# Substitutions in a minibinder against a DUF2785 protein

The target is a DUF2785 domain-containing protein from Betaproteobacteria.

Target sequence: MQLDIFEHSRDVVLRNAVIDALRERDTGACAQALAALTAEYGADPLLSAFSFLCGKLHSPIPRPIAREVAIAILQELDDAVAPAAHAAFGKEAQAWISPCYTELAASIADYPFDSSHESLHAAPLLLRAGHWMDASACIEAIASWRRQPAPLAWMIEARCRMAGFDAIMPLLAELAWMAPQRAQVLAPRLELPALDWLVRDFDAEFEGEGTPQDFSWFPAWVLIADSRLGECLRLSQAGANTRSEYCARVVLGLLLFERQGRHAELVEGRRKLRELHSALFARYMQGR

Starting binder sequence: DDELTEEEIEELASKLLKAYLEYVEDNDDVDPEDAFEYIYFRFFLLRDDPSEGDFDTFIKILIIAIEKNPNFKLDPEELDEFLNFMFEDFEEDD

Co-folded model of the target and the binder:
Amino acid sequence: MQLDIFEHSRDVVLRNAVIDALRERDTGACAQALAALTAEYGADPLLSAFSFLCGKLHSPIPRPIAREVAIAILQELDDAVAPAAHAAFGKEAQAWISPCYTELAASIADYPFDSSHESLHAAPLLLRAGHWMDASACIEAIASWRRQPAPLAWMIEARCRMAGFDAIMPLLAELAWMAPQRAQVLAPRLELPALDWLVRDFDAEFEGEGTPQDFSWFPAWVLIADSRLGECLRLSQAGANTRSEYCARVVLGLLLFERQGRHAELVEGRRKLRELHSALFARYMQGR
Amino acid sequence: DDELTEEEIEELASKLLKAYLEYVEDNDDVDPEDAFEYIYFRFFLLRDDPSEGDFDTFIKILIIAIEKNPNFKLDPEELDEFLNFMFEDFEEDD
């Protein structure tokens, strides 16, 4: 049986009316449009998502907000509202849910960073809302943000969206030394093709111990794979002096000594690199 | 740990200055970041285990070496600003 063009167009018209009312956050128009769609297409697969989202338009976030209430709202945004928005809006869902995260961020703007409850801070909410500059400002207000895994990871994401690959590589190296598993999880989320290639090459070729700590060697790997990144990676802040940070610093020195023709320092630095990690030394020497 | 005597600090500062002067002998315009990488690399080579080093102590020694010696070609304030950028969270800012 051929599909009736009018009936197919009719359900699209009614769905679009719900979507348009949700975009305007018009509670009355949502209720009217939802009722119309329900009456004619009661089995429409989007009805549950539409009904849920329309209901959320009535739920303003108080200011100030009790901590337990803020946690509950955040869980609902992540676990229910965002999935429903993705079902309803597809690739435009982020634009619709952004004000929800922004409103919660405003309600908890006075909350200090708490490493035991990382998600309960304005900065990660502003990141979810796509407000990169505002998130960056929030992160900068956290004392010693660059020395703490979560604020550092948040700043990497914000700067990635504002400025791209070269802006974040020094910070990503710091995160890899400080919290290698977190850095490894974060890297693909940045959606940077050059970084994705480096991570895939590392995953395929790096001869490590097979532990989560292997990613702490990624900055040294990157420098060996592409010496042009020495310019940006030397802007990494020195940290708590892990062997993996030291290894990357030795490679930076080797790249400098190669440029300057300092043979004695090259011999010393290559011996140190071999002592630190023999497989990285072997890879470094392949092109020499 | 921070158990270095004043004499040990001066000896290390002397070694850092010597490394700096060796670096600048071959260069007319010294890039502060290159000079830092050279000095930092040489400092690590003088100490066998970096986990025994204290970055705060290293920074103090480097600053002392720069301030004590008018023969440094680097502007001490520019190098200090760069080093503060590199080690921003090791000071008692909070």

Every structure and every effect on binding described here is a computed prediction, not a measurement.

## Step 1: leucine in place of Pro50, asparagine in place of Glu88

Both binder residues sit in loops, with no assignable contacts because the starting design, our first incumbent, has no reliable placement on the target. The variant scores below it. Its placement is also uncertain, so contacts cannot explain why.

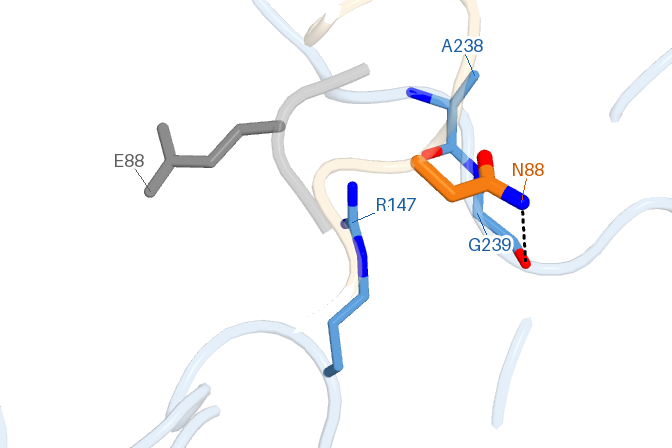
Asparagine in place of Glu88 near target Arg147, Ala238 and Gly239, with the old binder overlaid on the new pose (old side chain gray, new orange, target residues blue). Here and below, any dashes link polar atoms that lie close in one sampled model; only those that persist from model to model count as bonds in the text.

## Step 2: tryptophan in place of Asp31, phenylalanine in place of Tyr38, asparagine in place of Asp94

The binder's Tyr38 lies in helix 2 and both aspartates in loops, all without known partners. These substitutions are predicted to weaken binding. They remove two charges and a hydroxyl, but no trustworthy pose shows which loss matters.

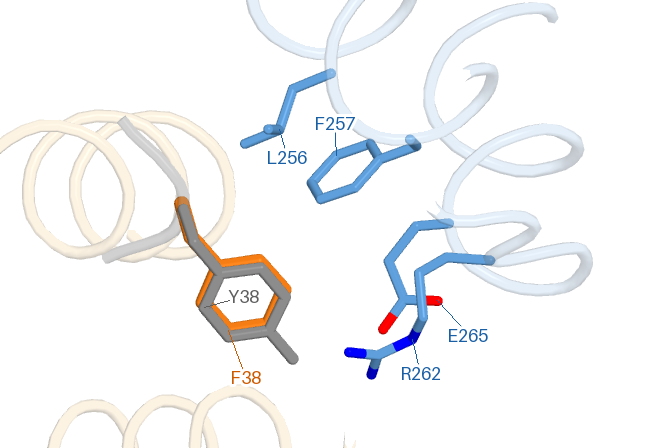
Phenylalanine in place of Tyr38, with target Leu256, Phe257, Arg262 and Glu265.

## Step 3: glutamate in place of Asp34, isoleucine in place of Phe55

These positions belong to binder helices 2 and 3, and their contacts are unknown. The pair is expected to hurt. Although both substitutions keep the broad chemical class, docking remains too uncertain to suggest a cause.

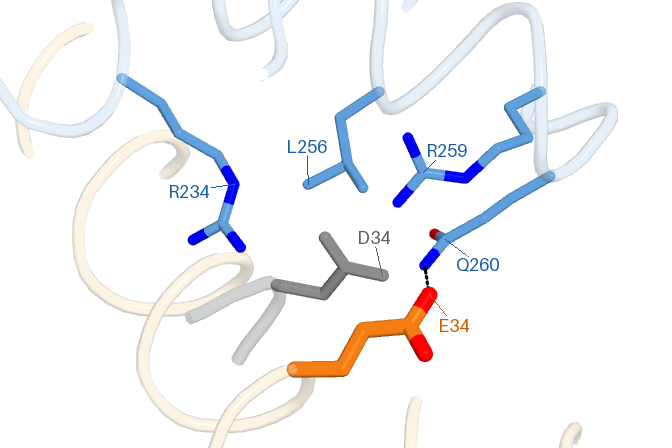
Glutamate in place of Asp34, with target Arg234, Leu256, Arg259 and Gln260.

## Step 4: tyrosine in place of Asn27, phenylalanine in place of Met86

The binder's Asn27 is in a loop and Met86 in helix 4, neither with an established contact. The variant scores about level with the incumbent. The added rings do not settle the pose, and they are dropped.

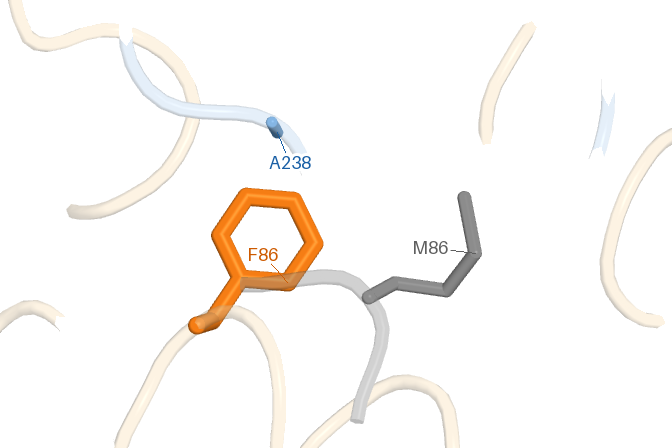
Phenylalanine in place of Met86 near target Ala238, with the old binder overlaid on the new pose.

## Step 5: methionine in place of Phe41, glutamine in place of Arg42, leucine in place of Met86

The first two are neighbours in binder helix 2, and none of the three has a known partner. The modelled interaction gets weaker. With the binder still lacking a definite position, the reason is unclear.

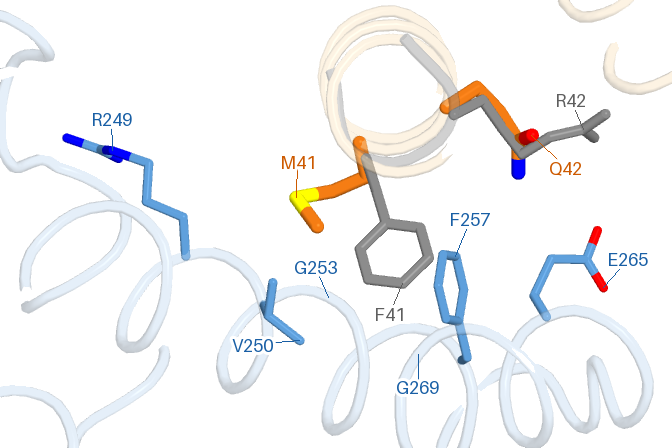
Methionine in place of Phe41 and glutamine in place of Arg42, with target Arg249, Gly253, Phe257 and Glu265.

## Step 6: leucine in place of Phe44

The binder's Phe44, further along helix 2, likewise has no assignable contacts. The modelled interaction gets much stronger, and this variant becomes the incumbent.

A credible pose now appears: Leu44 rests against the target's Tyr246 and Arg249, and its backbone hydrogen-bonds to Tyr246. Leucine probably provides hydrophobic contact in a space that suits a rigid ring poorly.

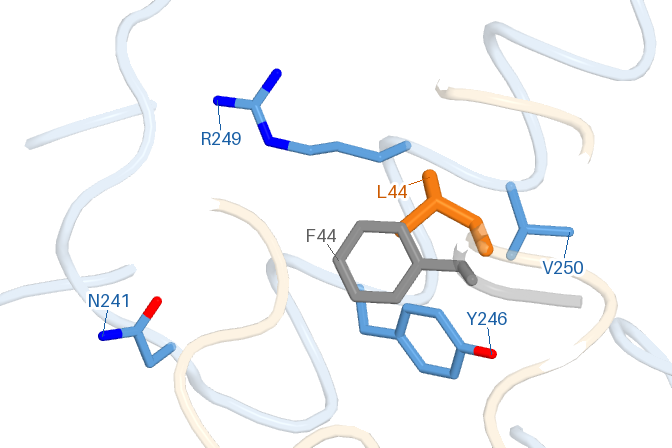
Leucine in place of Phe44, with target Asn241, Tyr246, Arg249 and Val250.

## Step 7: methionine in place of Arg47, alanine in place of Gly53, glycine in place of Phe87

All three are binder loop residues. Arg47 makes backbone hydrogen bonds to the target's Tyr246 and Lys272, Gly53 has no stable partner, and Phe87 grazes target Gln237 and Ala238. The combination is predicted to strengthen binding and is kept.

Met47 retains the backbone bonds, Ala53 meets target Tyr246, and Gly87 brushes Gln237, while binder Phe90 leaves target Arg147. The added methyl and the removal of positive charge near target Lys272 could each contribute.

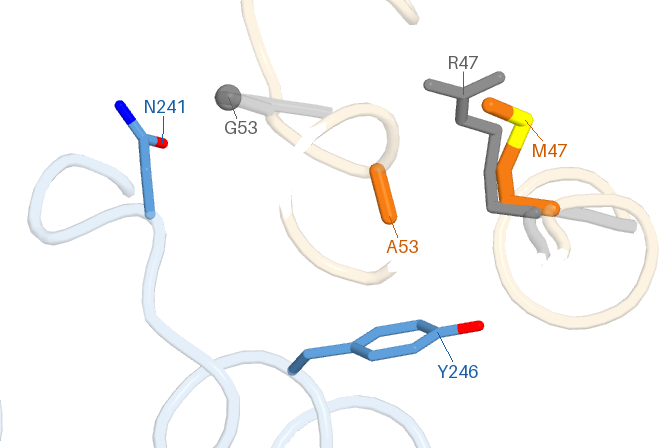
Methionine in place of Arg47 and alanine in place of Gly53, with target Asn241 and Tyr246.

## Step 8: valine in place of Glu37, leucine in place of Asp93

In binder helix 2, Glu37 forms a salt bridge with the target's Arg234; Asp93, in the tail, has no lasting contact. The variant scores above the incumbent and replaces it.

Val37 packs against target Leu252 and Leu256, while Leu93 stays free. The pose shifts: binder Asp31 takes over the bridge and Glu33 meets target Arg234 and Leu235, though binder Tyr38 loses target Arg262 and Glu265. Matching a nonpolar side chain to the two leucines is the likeliest benefit.

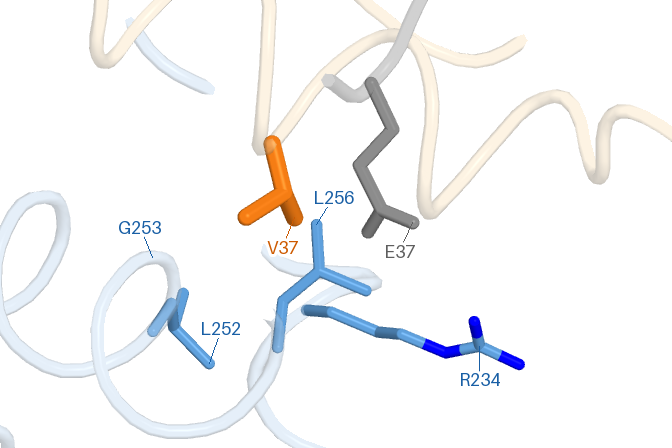
Valine in place of Glu37, with target Arg234, Leu252, Gly253 and Leu256.

## Step 9: glutamate in place of Phe85

The binder's Phe85, in helix 4, leans on the target's Leu235. Predicted binding is essentially unchanged, so the incumbent stays. Glu85 trades that packing for a backbone hydrogen bond to target Gln237, suggesting that the ring is dispensable.

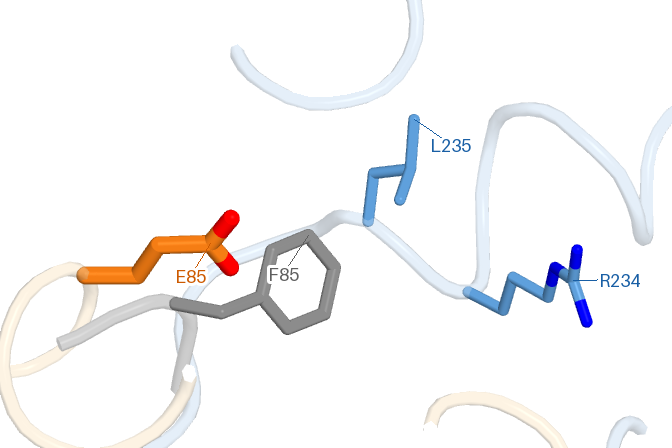
Glutamate in place of Phe85, with target Arg234 and Leu235.

## Step 10: arginine in place of Leu45, serine in place of Asp89

Leu45, in binder helix 2, packs against the target's Glu268 and Lys272, while the loop residue Asp89 only skims target Arg147. The variant scores far below the incumbent.

The pose is no longer reliable. A long, charged side chain probably disrupts the packing at position 45, although Ser89 may share responsibility.

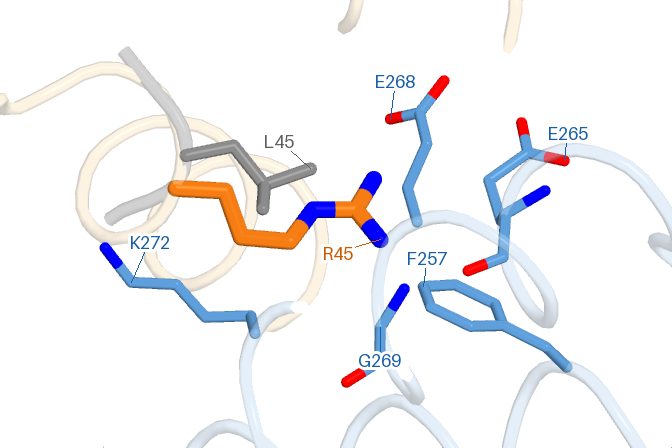
Arginine in place of Leu45, overlaid on the earlier pose, with target Phe257, Glu268, Gly269 and Lys272.

## Step 11: alanine in place of Phe41

The binder's Phe41 presses against the target's Phe257, Glu265, Glu268 and Gly269. The substitution is expected to help, and it is carried forward.

Ala41 only lightly touches target Arg249, Gly253 and Phe257. However, binder Tyr38 now packs on target Leu256 and Arg262 and hydrogen-bonds to Glu265. Binder Arg42 loses its bridge to target Glu268, and Leu44 a backbone bond to Lys272. The ring may have kept the helix from seating well despite its own contacts.

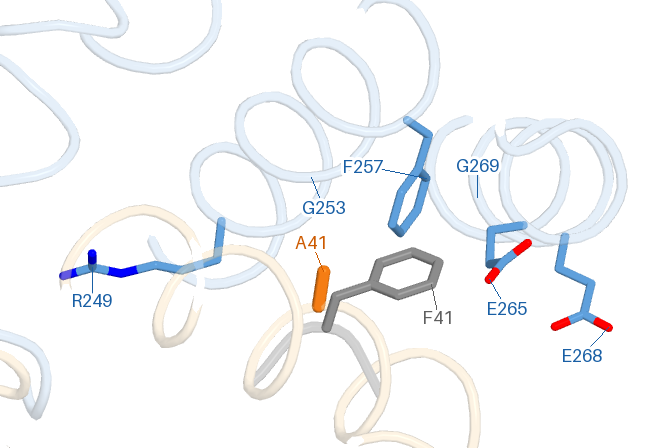
Alanine in place of Phe41, with target Arg249, Gly253, Phe257 and Glu265.

## Step 12: glutamate in place of Val37, lysine in place of Arg42, valine in place of Ile61

The binder's Val37 covers target Leu252 and Leu256, Arg42 packs and pairs with target Glu265, and Ile61 in helix 3 makes no steady contact. The modelled interaction gets weaker.

Glu37 bridges to target Arg234 and Arg259 but abandons the leucines, and binder Asp31 and Glu33 lose their hold on Arg234. Lys42 keeps only the salt bridge, and Val61 remains uninvolved. As in step 8, hydrophobic packing seems preferable at position 37, though neither step isolates it.

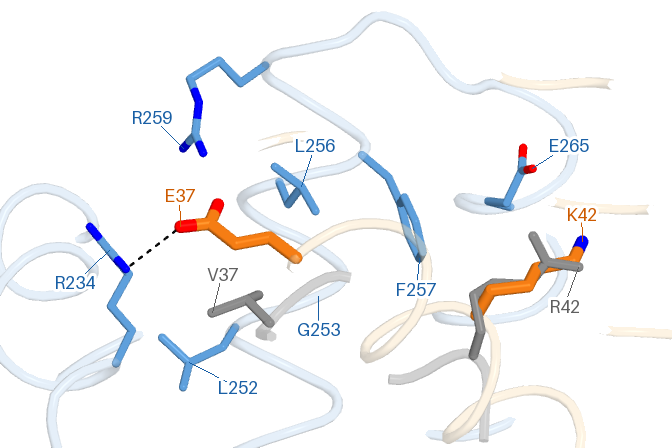
Glutamate in place of Val37 and lysine in place of Arg42, with target Arg234, Leu252, Leu256, Arg259 and Glu265.

## Step 13: phenylalanine in place of Tyr23, tryptophan in place of Leu44, histidine in place of Gly87

Tyr23, in binder helix 1, packs against and hydrogen-bonds to target Gln260. Leu44 contacts target Tyr246, Arg249 and Val250, and Gly87 brushes Gln237. Together the substitutions are predicted to weaken binding.

Phe23 loses the hydrogen bond, while His87 gains one to target Arg147. Trp44 keeps Val250 but exchanges its other partners for target Gly269 and Lys272, and binder Arg42 approaches the like-charged target Arg262. Given step 6, aromatic bulk at position 44 is a plausible cause.

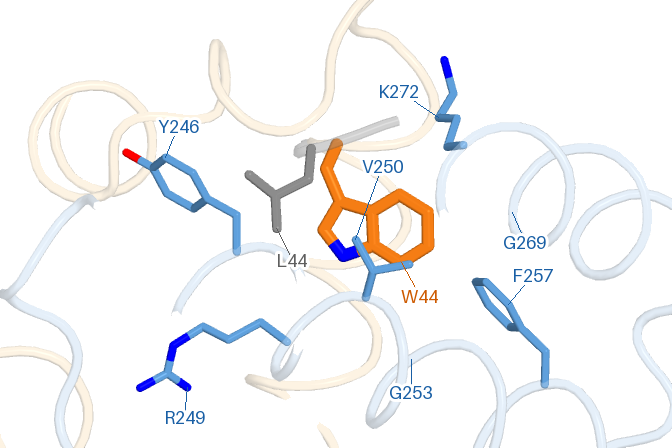
Tryptophan in place of Leu44, with target Tyr246, Arg249, Val250, Gly269 and Lys272.

## Step 14: histidine in place of Phe36, serine in place of Ala41, phenylalanine in place of Leu45

Along binder helix 2, Phe36 grazes target Ala238 and Arg249, and Ala41 grazes Arg249, Gly253 and Phe257. Leu45 packs against target Phe257, Glu268, Gly269 and Lys272. This set is expected to hurt.

His36 has no stable partner, Ser41 meets Phe257, and Phe45 swaps Lys272 for target Glu265. Binder Leu44 loses target Arg249 and Val250, so the larger ring at position 45 may displace its neighbour; the two polar substitutions could also contribute.

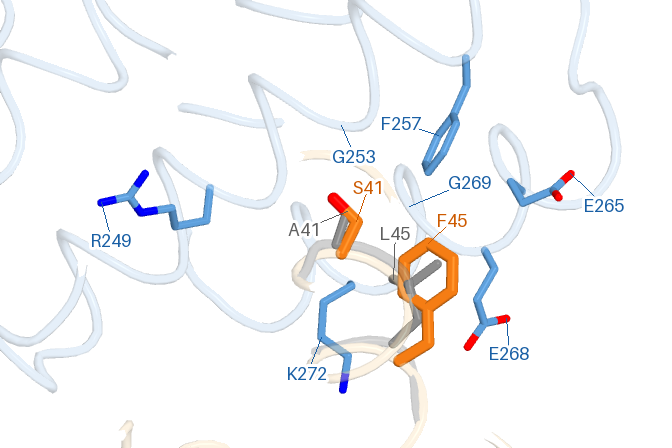
Phenylalanine in place of Leu45 and serine in place of Ala41, with target Phe257, Glu265, Glu268, Gly269 and Lys272.

## Step 15: glutamate in place of Asp26, glutamate in place of Asp31, arginine in place of Asp54

The binder's Asp26, in helix 1, bridges to target Arg262, and Asp31 to Arg234. Asp54, in a loop, touches target Asn241 and makes a backbone hydrogen bond to Tyr246. The modelled interaction hardly changes, and the incumbent remains.

Both glutamates preserve the bridges, suggesting that charge matters more than length there. Arg54 still touches Asn241 but loses the backbone bond.

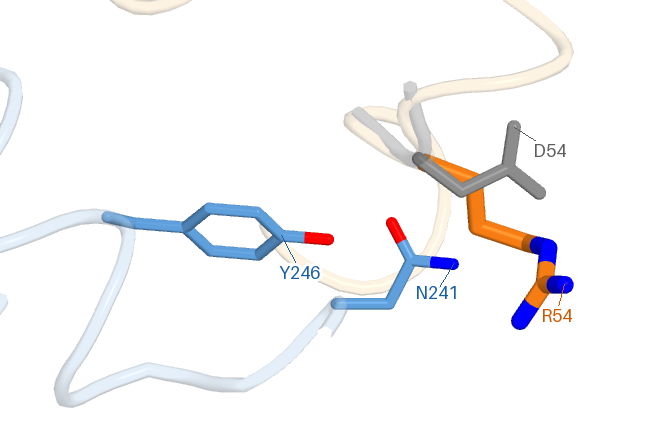
Arginine in place of Asp54, with target Asn241 and Tyr246.

## Step 16: alanine in place of Asp80, alanine in place of Glu88, aspartate in place of Glu92

The binder's Asp80 sits in helix 4 and the glutamates in the following tail, none in steady contact with the target. The variant scores above the incumbent and is adopted.

The new side chains make no lasting contact either. Nearby, binder Phe85 gains a backbone hydrogen bond to target Gln237 and Met86 packs on target Leu235, while binder Tyr23 loses its bond to Gln260. The effect appears indirect, perhaps because the less acidic segment settles differently.

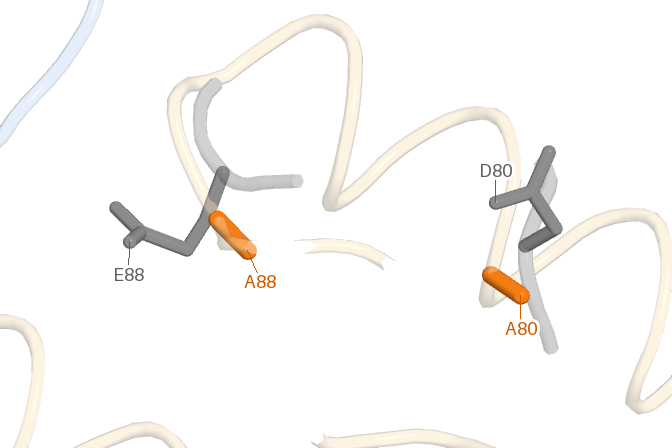
Alanine in place of Glu88 and of Asp80, with no target residue close enough to draw.

## The resulting design

The design from step 16 is the best overall, scoring far above the start with a confidently predicted interface.

Final binder sequence: DDELTEEEIEELASKLLKAYLEYVEDNDDVDPEDAFVYIYARFLLLMDDPSEADFDTFIKILIIAIEKNPNFKLDPEELAEFLNFMGADFEDLD

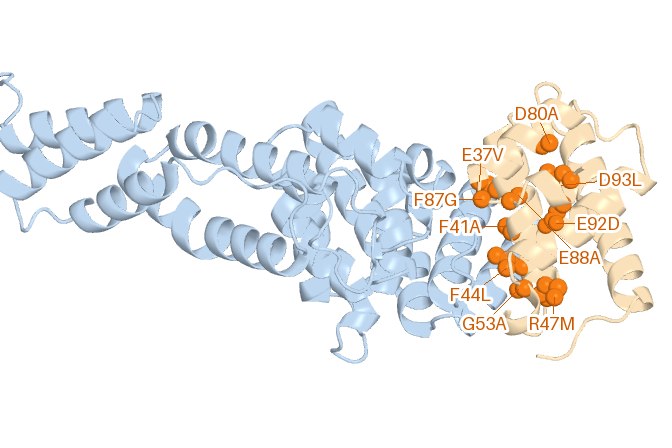
The whole final complex, with the target pale blue, the binder pale orange and side chains that differ from the start as orange spheres.

## What this target wants from a binder

The predictions favor an interface built on binder helix 2, with modest hydrophobic side chains. Leucine at 44 fits target Tyr246, Arg249 and Val250, and leucine at 45 lies against Glu268, Gly269 and Lys272. Valine at 37 covers target Leu252 and Leu256. Alanine at 41 appears to let binder Tyr38 reach target Leu256, Arg262 and Glu265.

Around this core, the modelled interface pairs acidic binder residues at 26, 31 and 34 with target Arg262, Arg234 and Arg259, and binder Arg42 with target Glu265. Backbone hydrogen bonds from binder positions 47, 53 to 55 and 85 to 87 extend the contact.

The clearest things to avoid are phenylalanine at 41 and 44. Tryptophan at 44, arginine or phenylalanine at 45, and glutamate at 37 also look unfavorable, although each was tested only alongside other substitutions.